Student: Which surface of the target does the binder cover? The target is a glyoxalase from the Terrabacteria group, possibly a single domain of it.

Target sequence: MFNQVEQVEIMLYVNDPEKCAKFWSEEVGFIVKEEGKGPEESKNYLLAASKNAESSLHLFDREVIAKYSPELDLATPSLLFSCDDVKKARQKLLDKGVTVGEVVDMGSAETCNFADPEGHYFAFKSMKK

Starting 84-residue minibinder: SRPEIYLVRNGDRIRLEIYDSDGNLVLLAESDASRAPGTVTFNVRVNGQNFTISASARDSRVVVARAPDGADPDLVRVRVVRDS

Here is the predicted structure of the unmutated complex.
Amino acid sequence: MFNQVEQVEIMLYVNDPEKCAKFWSEEVGFIVKEEGKGPEESKNYLLAASKNAESSLHLFDREVIAKYSPELDLATPSLLFSCDDVKKARQKLLDKGVTVGEVVDMGSAETCNFADPEGHYFAFKSMKK
Amino acid sequence: SRPEIYLVRNGDRIRLEIYDSDGNLVLLAESDASRAPGTVTFNVRVNGQNFTISASARDSRVVVARAPDGADPDLVRVRVVRDS
Repeated sequence: MFNQVEQVEIMLYVNDPEKCAKFWSEEVGFIVKEEGKGPEESKNYLLAASKNAESSLHLFDREVIAKYSPELDLATPSLLFSCDDVKKARQKLLDKGVTVGEVVDMGSAETCNFADPEGHYFAFKSMKK
Repeated sequence: SRPEIYLVRNGDRIRLEIYDSDGNLVLLAESDASRAPGTVTFNVRVNGQNFTISASARDSRVVVARAPDGADPDLVRVRVVRDS
């Protein structure tokens, strides 16, 4: 019955879920698909690049999760998102005052790092046209 | 078809590769297992079920460290890729 991957959420544990969710939606351009509540009325946010995207980010309150699920490793992985044009994505982030790195040429692709409000780094990647 | 998740190890770099239903890589999560404590984890929810996926720099094997009871064992597949 239930034997196929349909949706994947990557869990991210942040100090300020509302502030980070605003960053991803208002500055990076993700869509907030759901807002939820957990222990101690903590807020969590499900975000994706589009409404129909099959992968998403789920932002949780780090302090609350550490309290209620002490067995979890809450470290933030580096995330690399595919996009159409890294140079355009970088410029939009720059215009909004986001911390961004230089475009890195990897031959067939280009990448650019950026930081969220809590100093965690992520990247966009696009294939050269 | 459907999205697929692979855990890929290339030396000390361990990454979670997520492919959409068309087979395109859309998201990559990566951690460096060479740092202390030498273990990398990814906390993911797949079809509403929570998984913890772990790998160690000191062990050539990668395992699903935690899966819910009754989870489909094929939802997260481990693949070892050596850096050329």

Tutor: It covers the target's N-terminal tail and two strands, around Ile10 and Leu80, pairing its own strands with their backbones. All structures and binding effects here are computed predictions, with no measurement behind them. Each round makes substitutions in the incumbent, the best design so far, and is judged against it.

Student: What does p.Leu25Lys/p.Leu28Met do?

Tutor: Binder Leu25 hydrogen-bonds through its backbone to target Ser82, and Leu28 pairs with and rests against target Leu80. The result is a predicted loss. The variant cannot be placed reliably, so contacts offer no explanation.

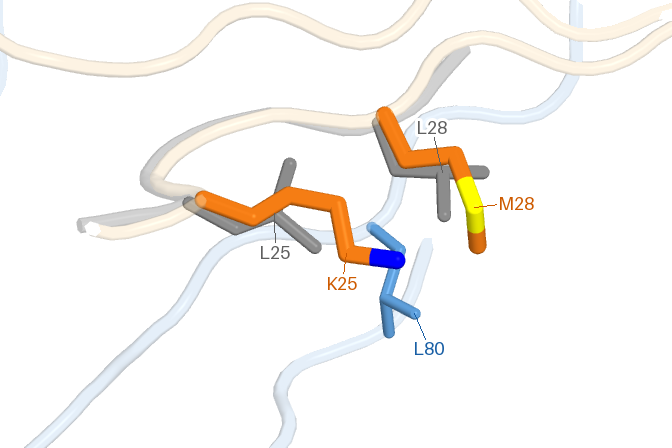
The p.Leu25Lys/p.Leu28Met sites, with old side chains gray, new ones orange and target Leu80 blue. Throughout, dashed lines are the polar contacts of just the one model drawn; the text counts only contacts that most of the models share.

Student: And p.Arg2Tyr/p.Glu30Asp?

Tutor: Binder Arg2 touches target Gln4, while Glu30 pairs backbones with target Ser78. This is expected to be a weaker binder. Its position is again uncertain, leaving the cause open.

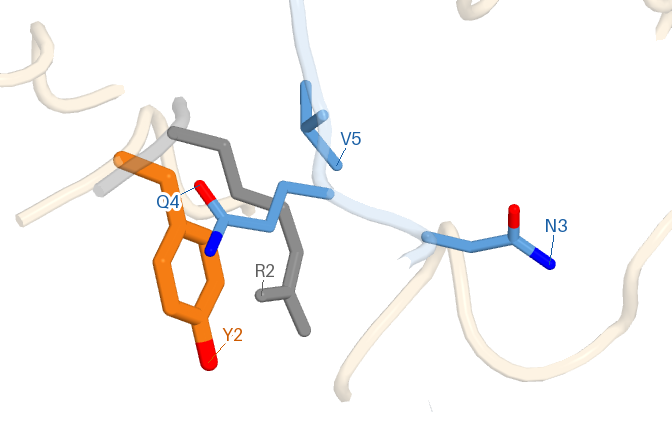
The p.Arg2Tyr site beside target Asn3, Gln4 and Val5.

Student: What about p.Ser31His/p.Thr41Ser?

Tutor: Binder Ser31 only grazes target Pro77, and Thr41 lies against target Asp73. The pair brings a large predicted gain and is carried forward. His31 meets target Ala75 and Pro77, Ser41 keeps the old contact, and binder Asn43 adds a hydrogen bond to target Tyr13. The histidine ring may cover the target loop better than serine, though neither substitution is tested alone.

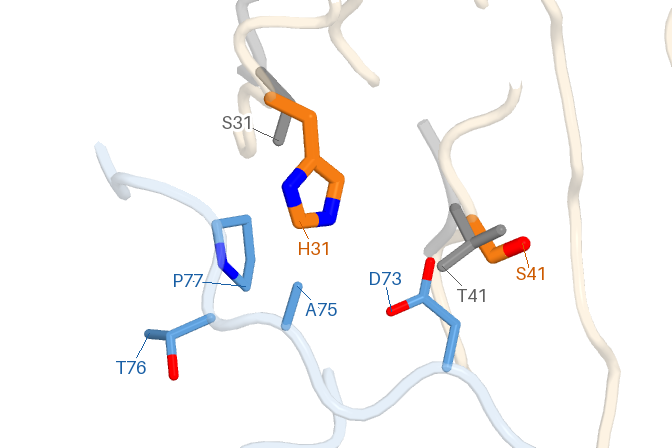
The p.Ser31His/p.Thr41Ser sites with target Asp73, Ala75 and Pro77.

Student: How does p.Leu25Ile/p.Val44Phe fare?

Tutor: Binder Leu25 has its backbone bond to target Ser82, and Val44 brushes target Glu9, Ile10 and Met11. The predicted loss is large. No dependable arrangement emerges; crowding by the phenylalanine is only a guess.

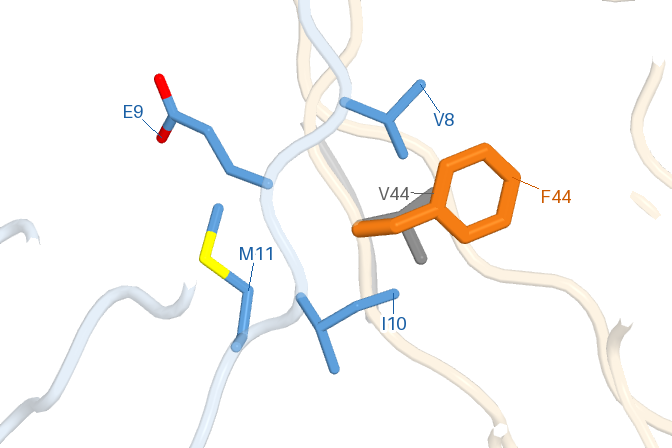
The p.Val44Phe site alongside target Val8 through Met11.

Student: What happens with p.Val26Ala/p.Gly70Glu?

Tutor: Binder Val26 pairs backbones with target Ser82, while Gly70, in a loop, has no lasting contact. This variant is expected to be a stronger binder and becomes the incumbent. Ala26 preserves the pairing, and Glu70 hydrogen-bonds to target Tyr13 while lying against Phe60, Ile65 and Leu72. Glutamate's reach and polar tip plausibly help, but alanine's share cannot be separated.

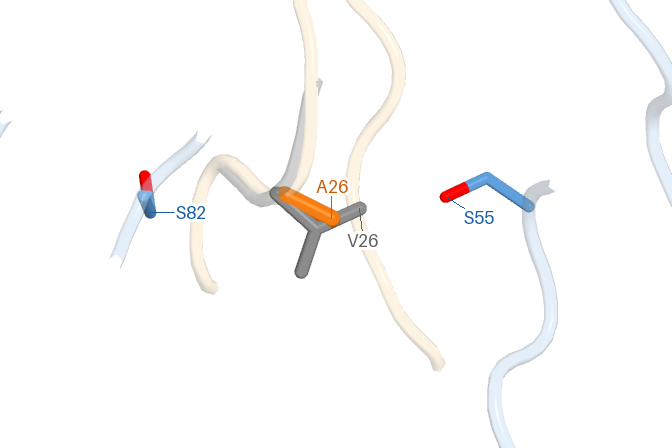
The p.Val26Ala site near target Ser55 and Ser82.

Student: And p.Pro3Ile/p.Val44Leu?

Tutor: Binder Pro3 sits in a loop against target Val5, Glu6 and Glu54; Val44 skims the strand around target Ile10. A predicted loss follows. Ile3 adds a backbone bond to target Val5 and Leu44 reaches Ile10, but binder Val46 and Ile53 lose target Phe2. Loosening that hydrophobic grip may outweigh the additions.

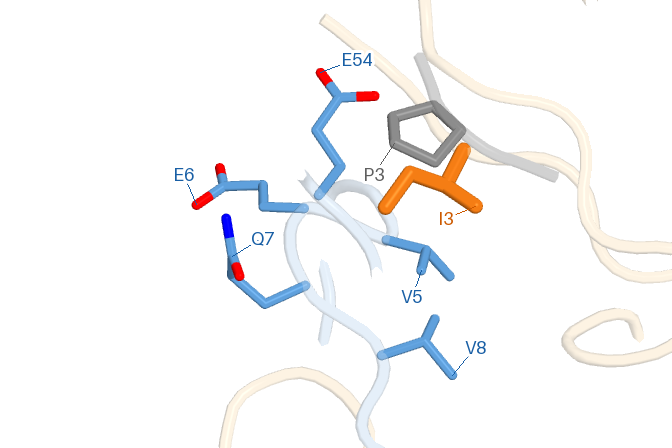
The p.Pro3Ile site with target Val5, Glu6, Gln7 and Glu54.

Student: What of p.Pro3Ile/p.Ala36Arg?

Tutor: Binder Pro3 starts with those same contacts, and loop residue Ala36 has no stable partner. This too is expected to be a weaker binder. Arg36 forms a salt bridge with target Asp73, but those from binder Arg2 to target Glu6 and binder Arg45 to target Glu9 disappear, perhaps a poor trade.

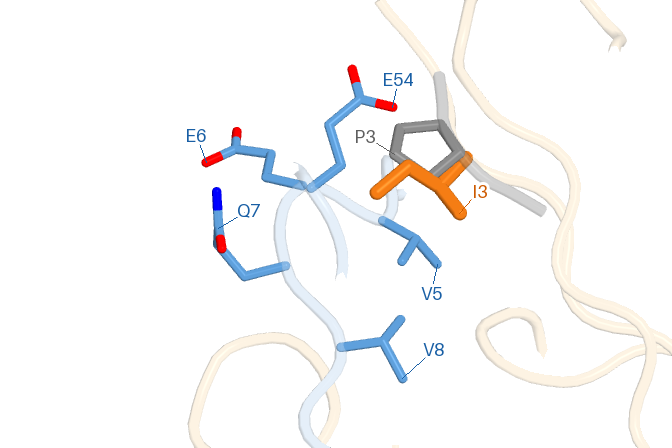
Target Val5 through Val8 and Glu54 around p.Pro3Ile.

Student: What comes of p.Asn43Phe/p.Arg79Ala?

Tutor: Binder Asn43 pairs with target Met11 and hydrogen-bonds to target Tyr13 and the Asp73 backbone. Binder Arg79 makes no regular contact. Here the predicted loss is large. The binder shifts, with Phe43 pairing with target Glu9 instead. Phenylalanine cannot make asparagine's side-chain hydrogen bonds, which probably help align the strands.

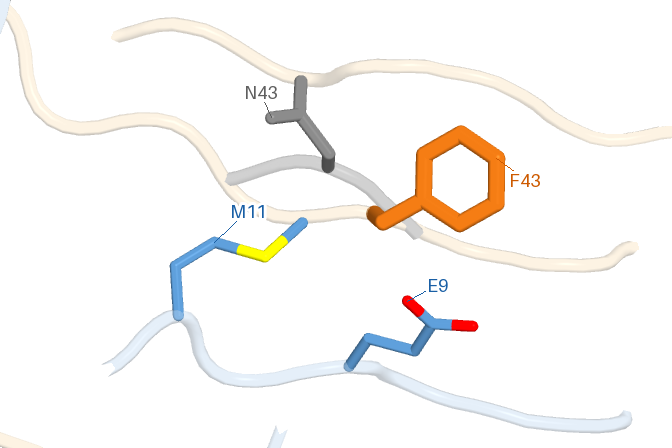
The p.Asn43Phe site with target Glu9 and Met11, the old binder overlaid on the new pose.

Student: How about p.Pro3Ile/p.Ser34Ala?

Tutor: Binder Pro3 touches the target's tail and Glu54, while loop residue Ser34 has no settled contact. It is another predicted loss. Ile3 again bonds to target Val5, yet the salt bridges to target Glu6 and Glu9 go. Since isoleucine loses with three different companions, proline's rigidity may matter here.

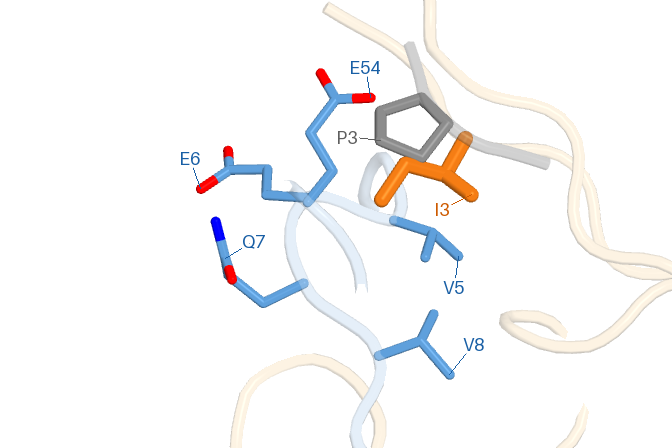
The p.Pro3Ile site beside target Val5, Val8 and Glu54.

Student: And p.Val44Arg/p.Arg45Lys?

Tutor: Binder Val44 hardly reaches the target strand. Binder Arg45 lies against target Met11 and holds Glu9 by backbone pairing and a salt bridge. The variant is expected to be a much weaker binder. Its placement is unreliable, though a charge near the target's nonpolar Ile10 could be costly.

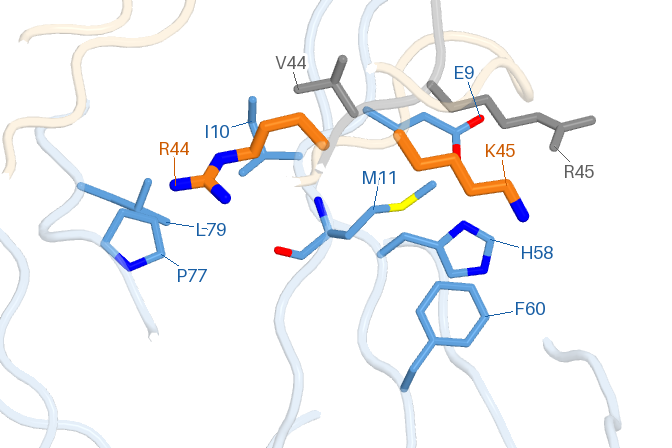
The p.Val44Arg/p.Arg45Lys variant overlaid on the earlier pose, with target Glu9, Ile10 and Met11.

Student: What does p.Arg45Gln/p.Pro68Val give?

Tutor: Binder Arg45 has that hold on target Glu9, and loop residue Pro68 lightly touches target Ser69, Glu71 and Leu72. It gives a large predicted loss. Neutral glutamine cannot form a salt bridge, but without a trustworthy complex that explanation stays tentative.

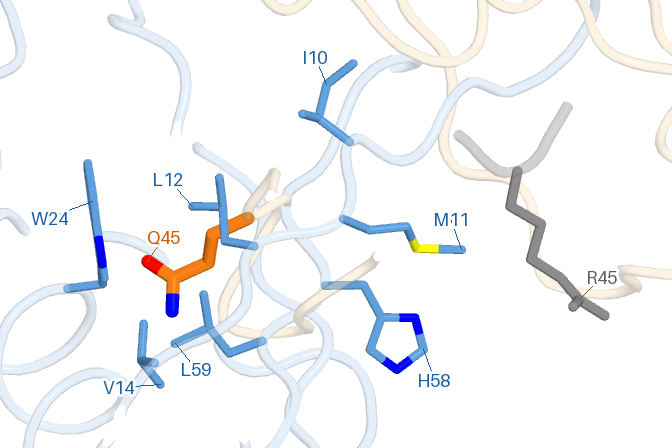
The p.Arg45Gln site overlaid on the earlier pose, with target Ile10, Met11 and His58.

Student: What about p.Ala26Trp/p.Phe51Val?

Tutor: Binder Ala26 pairs with target Ser82, and strand residue Phe51 meets target Phe2. A much weaker binder is expected. Trp26 adds contacts with target Ser55 and Phe81, but binder positions 46, 51 and 53 all lose target Phe2. Shrinking the aromatic side chain may undo that hydrophobic cluster.

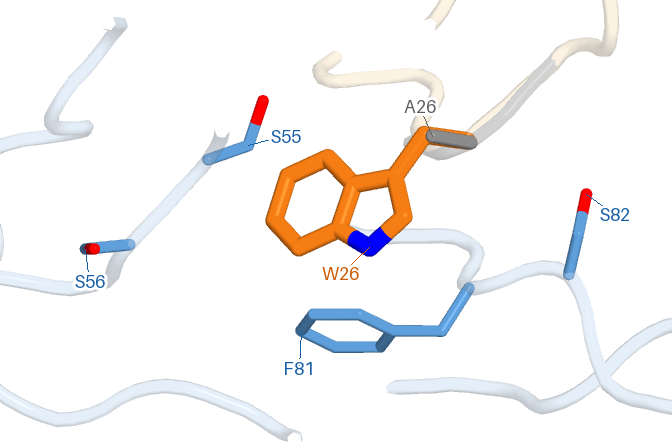
The p.Ala26Trp site among target Ser55, Ser56, Phe81 and Ser82.

Student: And p.Ser21Tyr/p.Ala67Phe?

Tutor: Both are binder loop positions: Ser21 hydrogen-bonds to target Glu54, and Ala67 grazes target Leu72. The outcome is a predicted loss. Phe67 reaches target Met11 and Leu72, but Tyr21 merely leans on Glu54, and binder Arg2 loses its tail contacts. Added bulk apparently fails to repay the missing polar bonds.

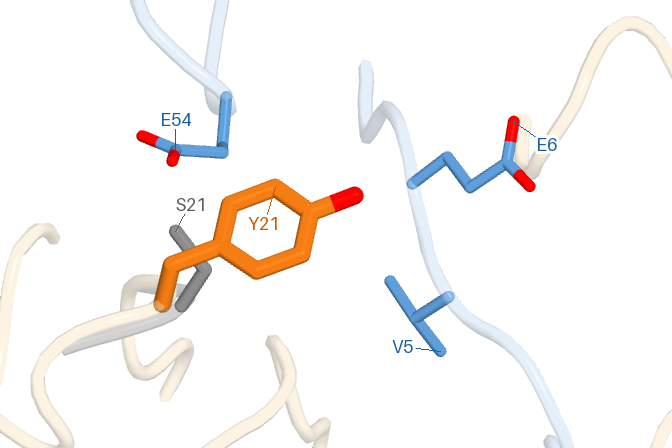
The p.Ser21Tyr site near target Val5, Glu6 and Glu54.

Student: How does p.Ala29Leu/p.Asp74Glu turn out?

Tutor: Binder Ala29, on a paired strand, rests on target Pro77; loop residue Asp74 has no consistent contact. This brings a large predicted loss. Leu29 extends to target Ile10 and Leu79, while binder Ile18 loses Ile10, and Glu74 scarcely meets the tail. Leucine may crowd an already fitted patch.

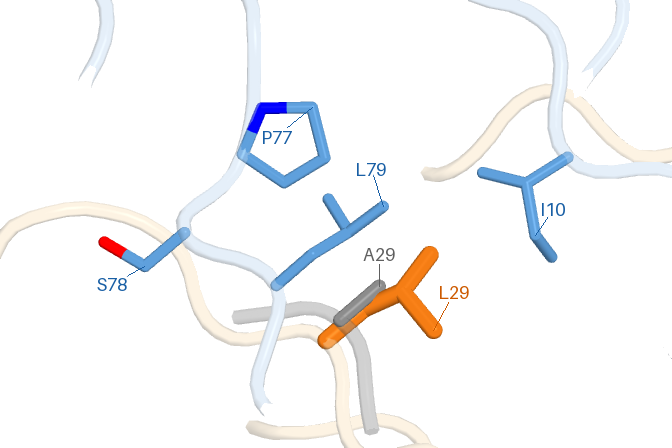
The p.Ala29Leu site with target Ile10, Pro77 and Leu79.

Student: What happens with p.Arg45Met/p.Asp74Leu?

Tutor: Binder Arg45 engages target Glu9 and Met11, while Asp74 lacks a steady partner. This is expected to be a far weaker binder. Met45 keeps the pairing and packing but has no salt bridge, and Leu74 touches target Phe2. Every replacement of Arg45, even lysine, accompanies a large predicted loss, suggesting that both charge and shape matter, although none is tested alone.

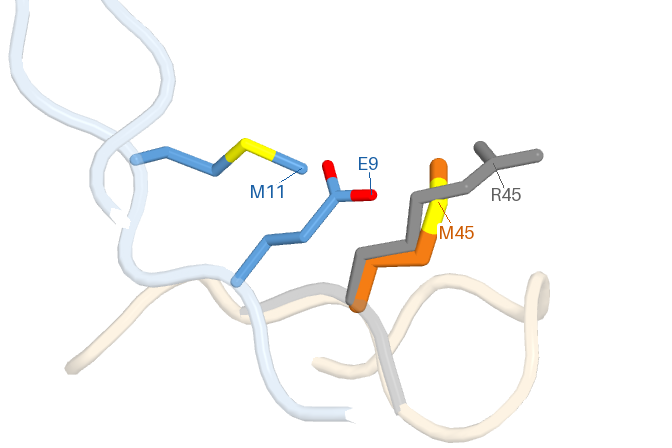
The p.Arg45Met site beside target Glu9 and Met11.

Student: And p.Leu27Met/p.Val46Ile?

Tutor: On the binder's paired strands, Leu27 contacts target Leu79 and Phe81, and Val46 contacts target Phe2 and Val5. Predicted binding is essentially unchanged, so the incumbent stays. Met27 trades target Leu79 for Ser55, Ser56 and Leu57, while Ile46 keeps both partners. Similar hydrophobic side chains seem tolerated.

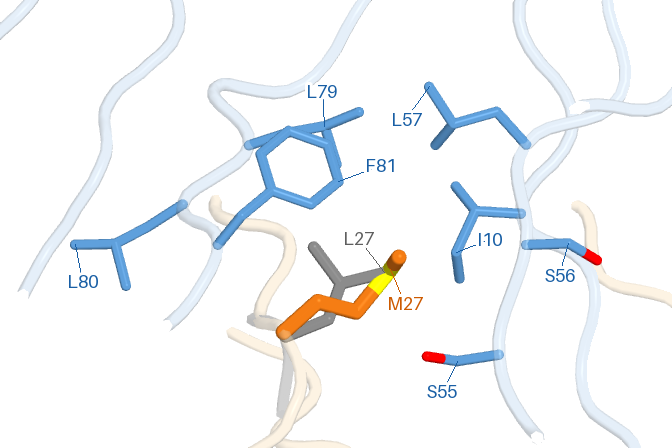
The p.Leu27Met site among target Ser55, Leu57, Leu79 and Phe81.

Student: What about p.Leu28Met/p.Val46Asp?

Tutor: Binder Leu28 pairs with target Leu80, and Val46 sits against target Phe2 and Val5. A large predicted loss results. Met28 keeps its contacts, but Asp46 hydrogen-bonds to the tail's backbone, the binder shifts, and its Asn43 loses the bond to target Tyr13. A charge probably suits this hydrophobic spot poorly.

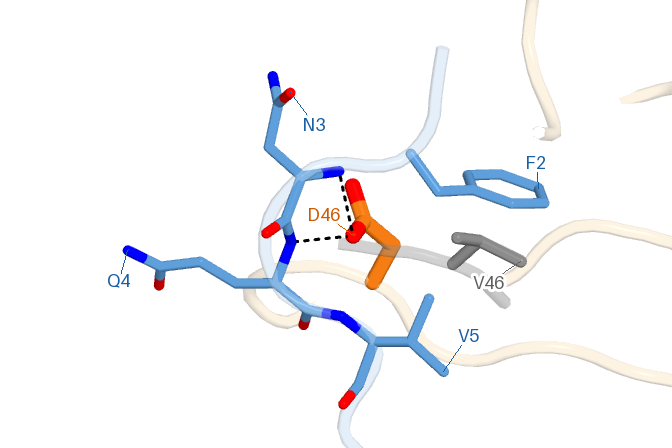
The p.Val46Asp site with target Phe2 through Val5, the old binder overlaid on the new pose.

Student: Which design is best overall?

Tutor: The one carrying p.Val26Ala/p.Ser31His/p.Thr41Ser/p.Gly70Glu, which is expected to be a much stronger binder than the start and has a confidently modelled interface.

Its sequence: SRPEIYLVRNGDRIRLEIYDSDGNLALLAEHDASRAPGTVSFNVRVNGQNFTISASARDSRVVVARAPDEADPDLVRVRVVRDS

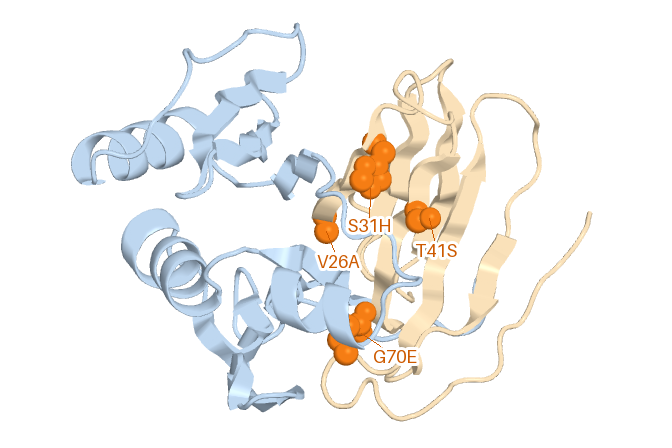
The whole final complex, with the target pale blue, the binder pale orange and side chains that differ from the start as orange spheres.

Student: So what does this target want from a binder?

Tutor: The predictions favor backbone pairing on both target strands: binder positions 26, 28 and 30 with target Ser82, Leu80 and Ser78, and positions 43, 45 and 47 with target Met11, Glu9 and Gln7.

Among binder side chains, they favor hydrogen-bonding Asn43 and Glu70 at target Tyr13, Ser21 at target Glu54, positively charged Arg45 at target Glu9, and the His31 ring against target Ala75 and Pro77. The target's tail appears best held by binder Pro3, by Arg2 opposite target Glu6, and by hydrophobic positions 46, 51 and 53 around target Phe2.

Because the substitutions come in pairs, these preferences are inferences. They argue against aromatics at binder positions 21 and 43, extra bulk at 29 and 44, negative charge at 46, and new contacts that come at the expense of the existing salt bridges or the grip on the tail.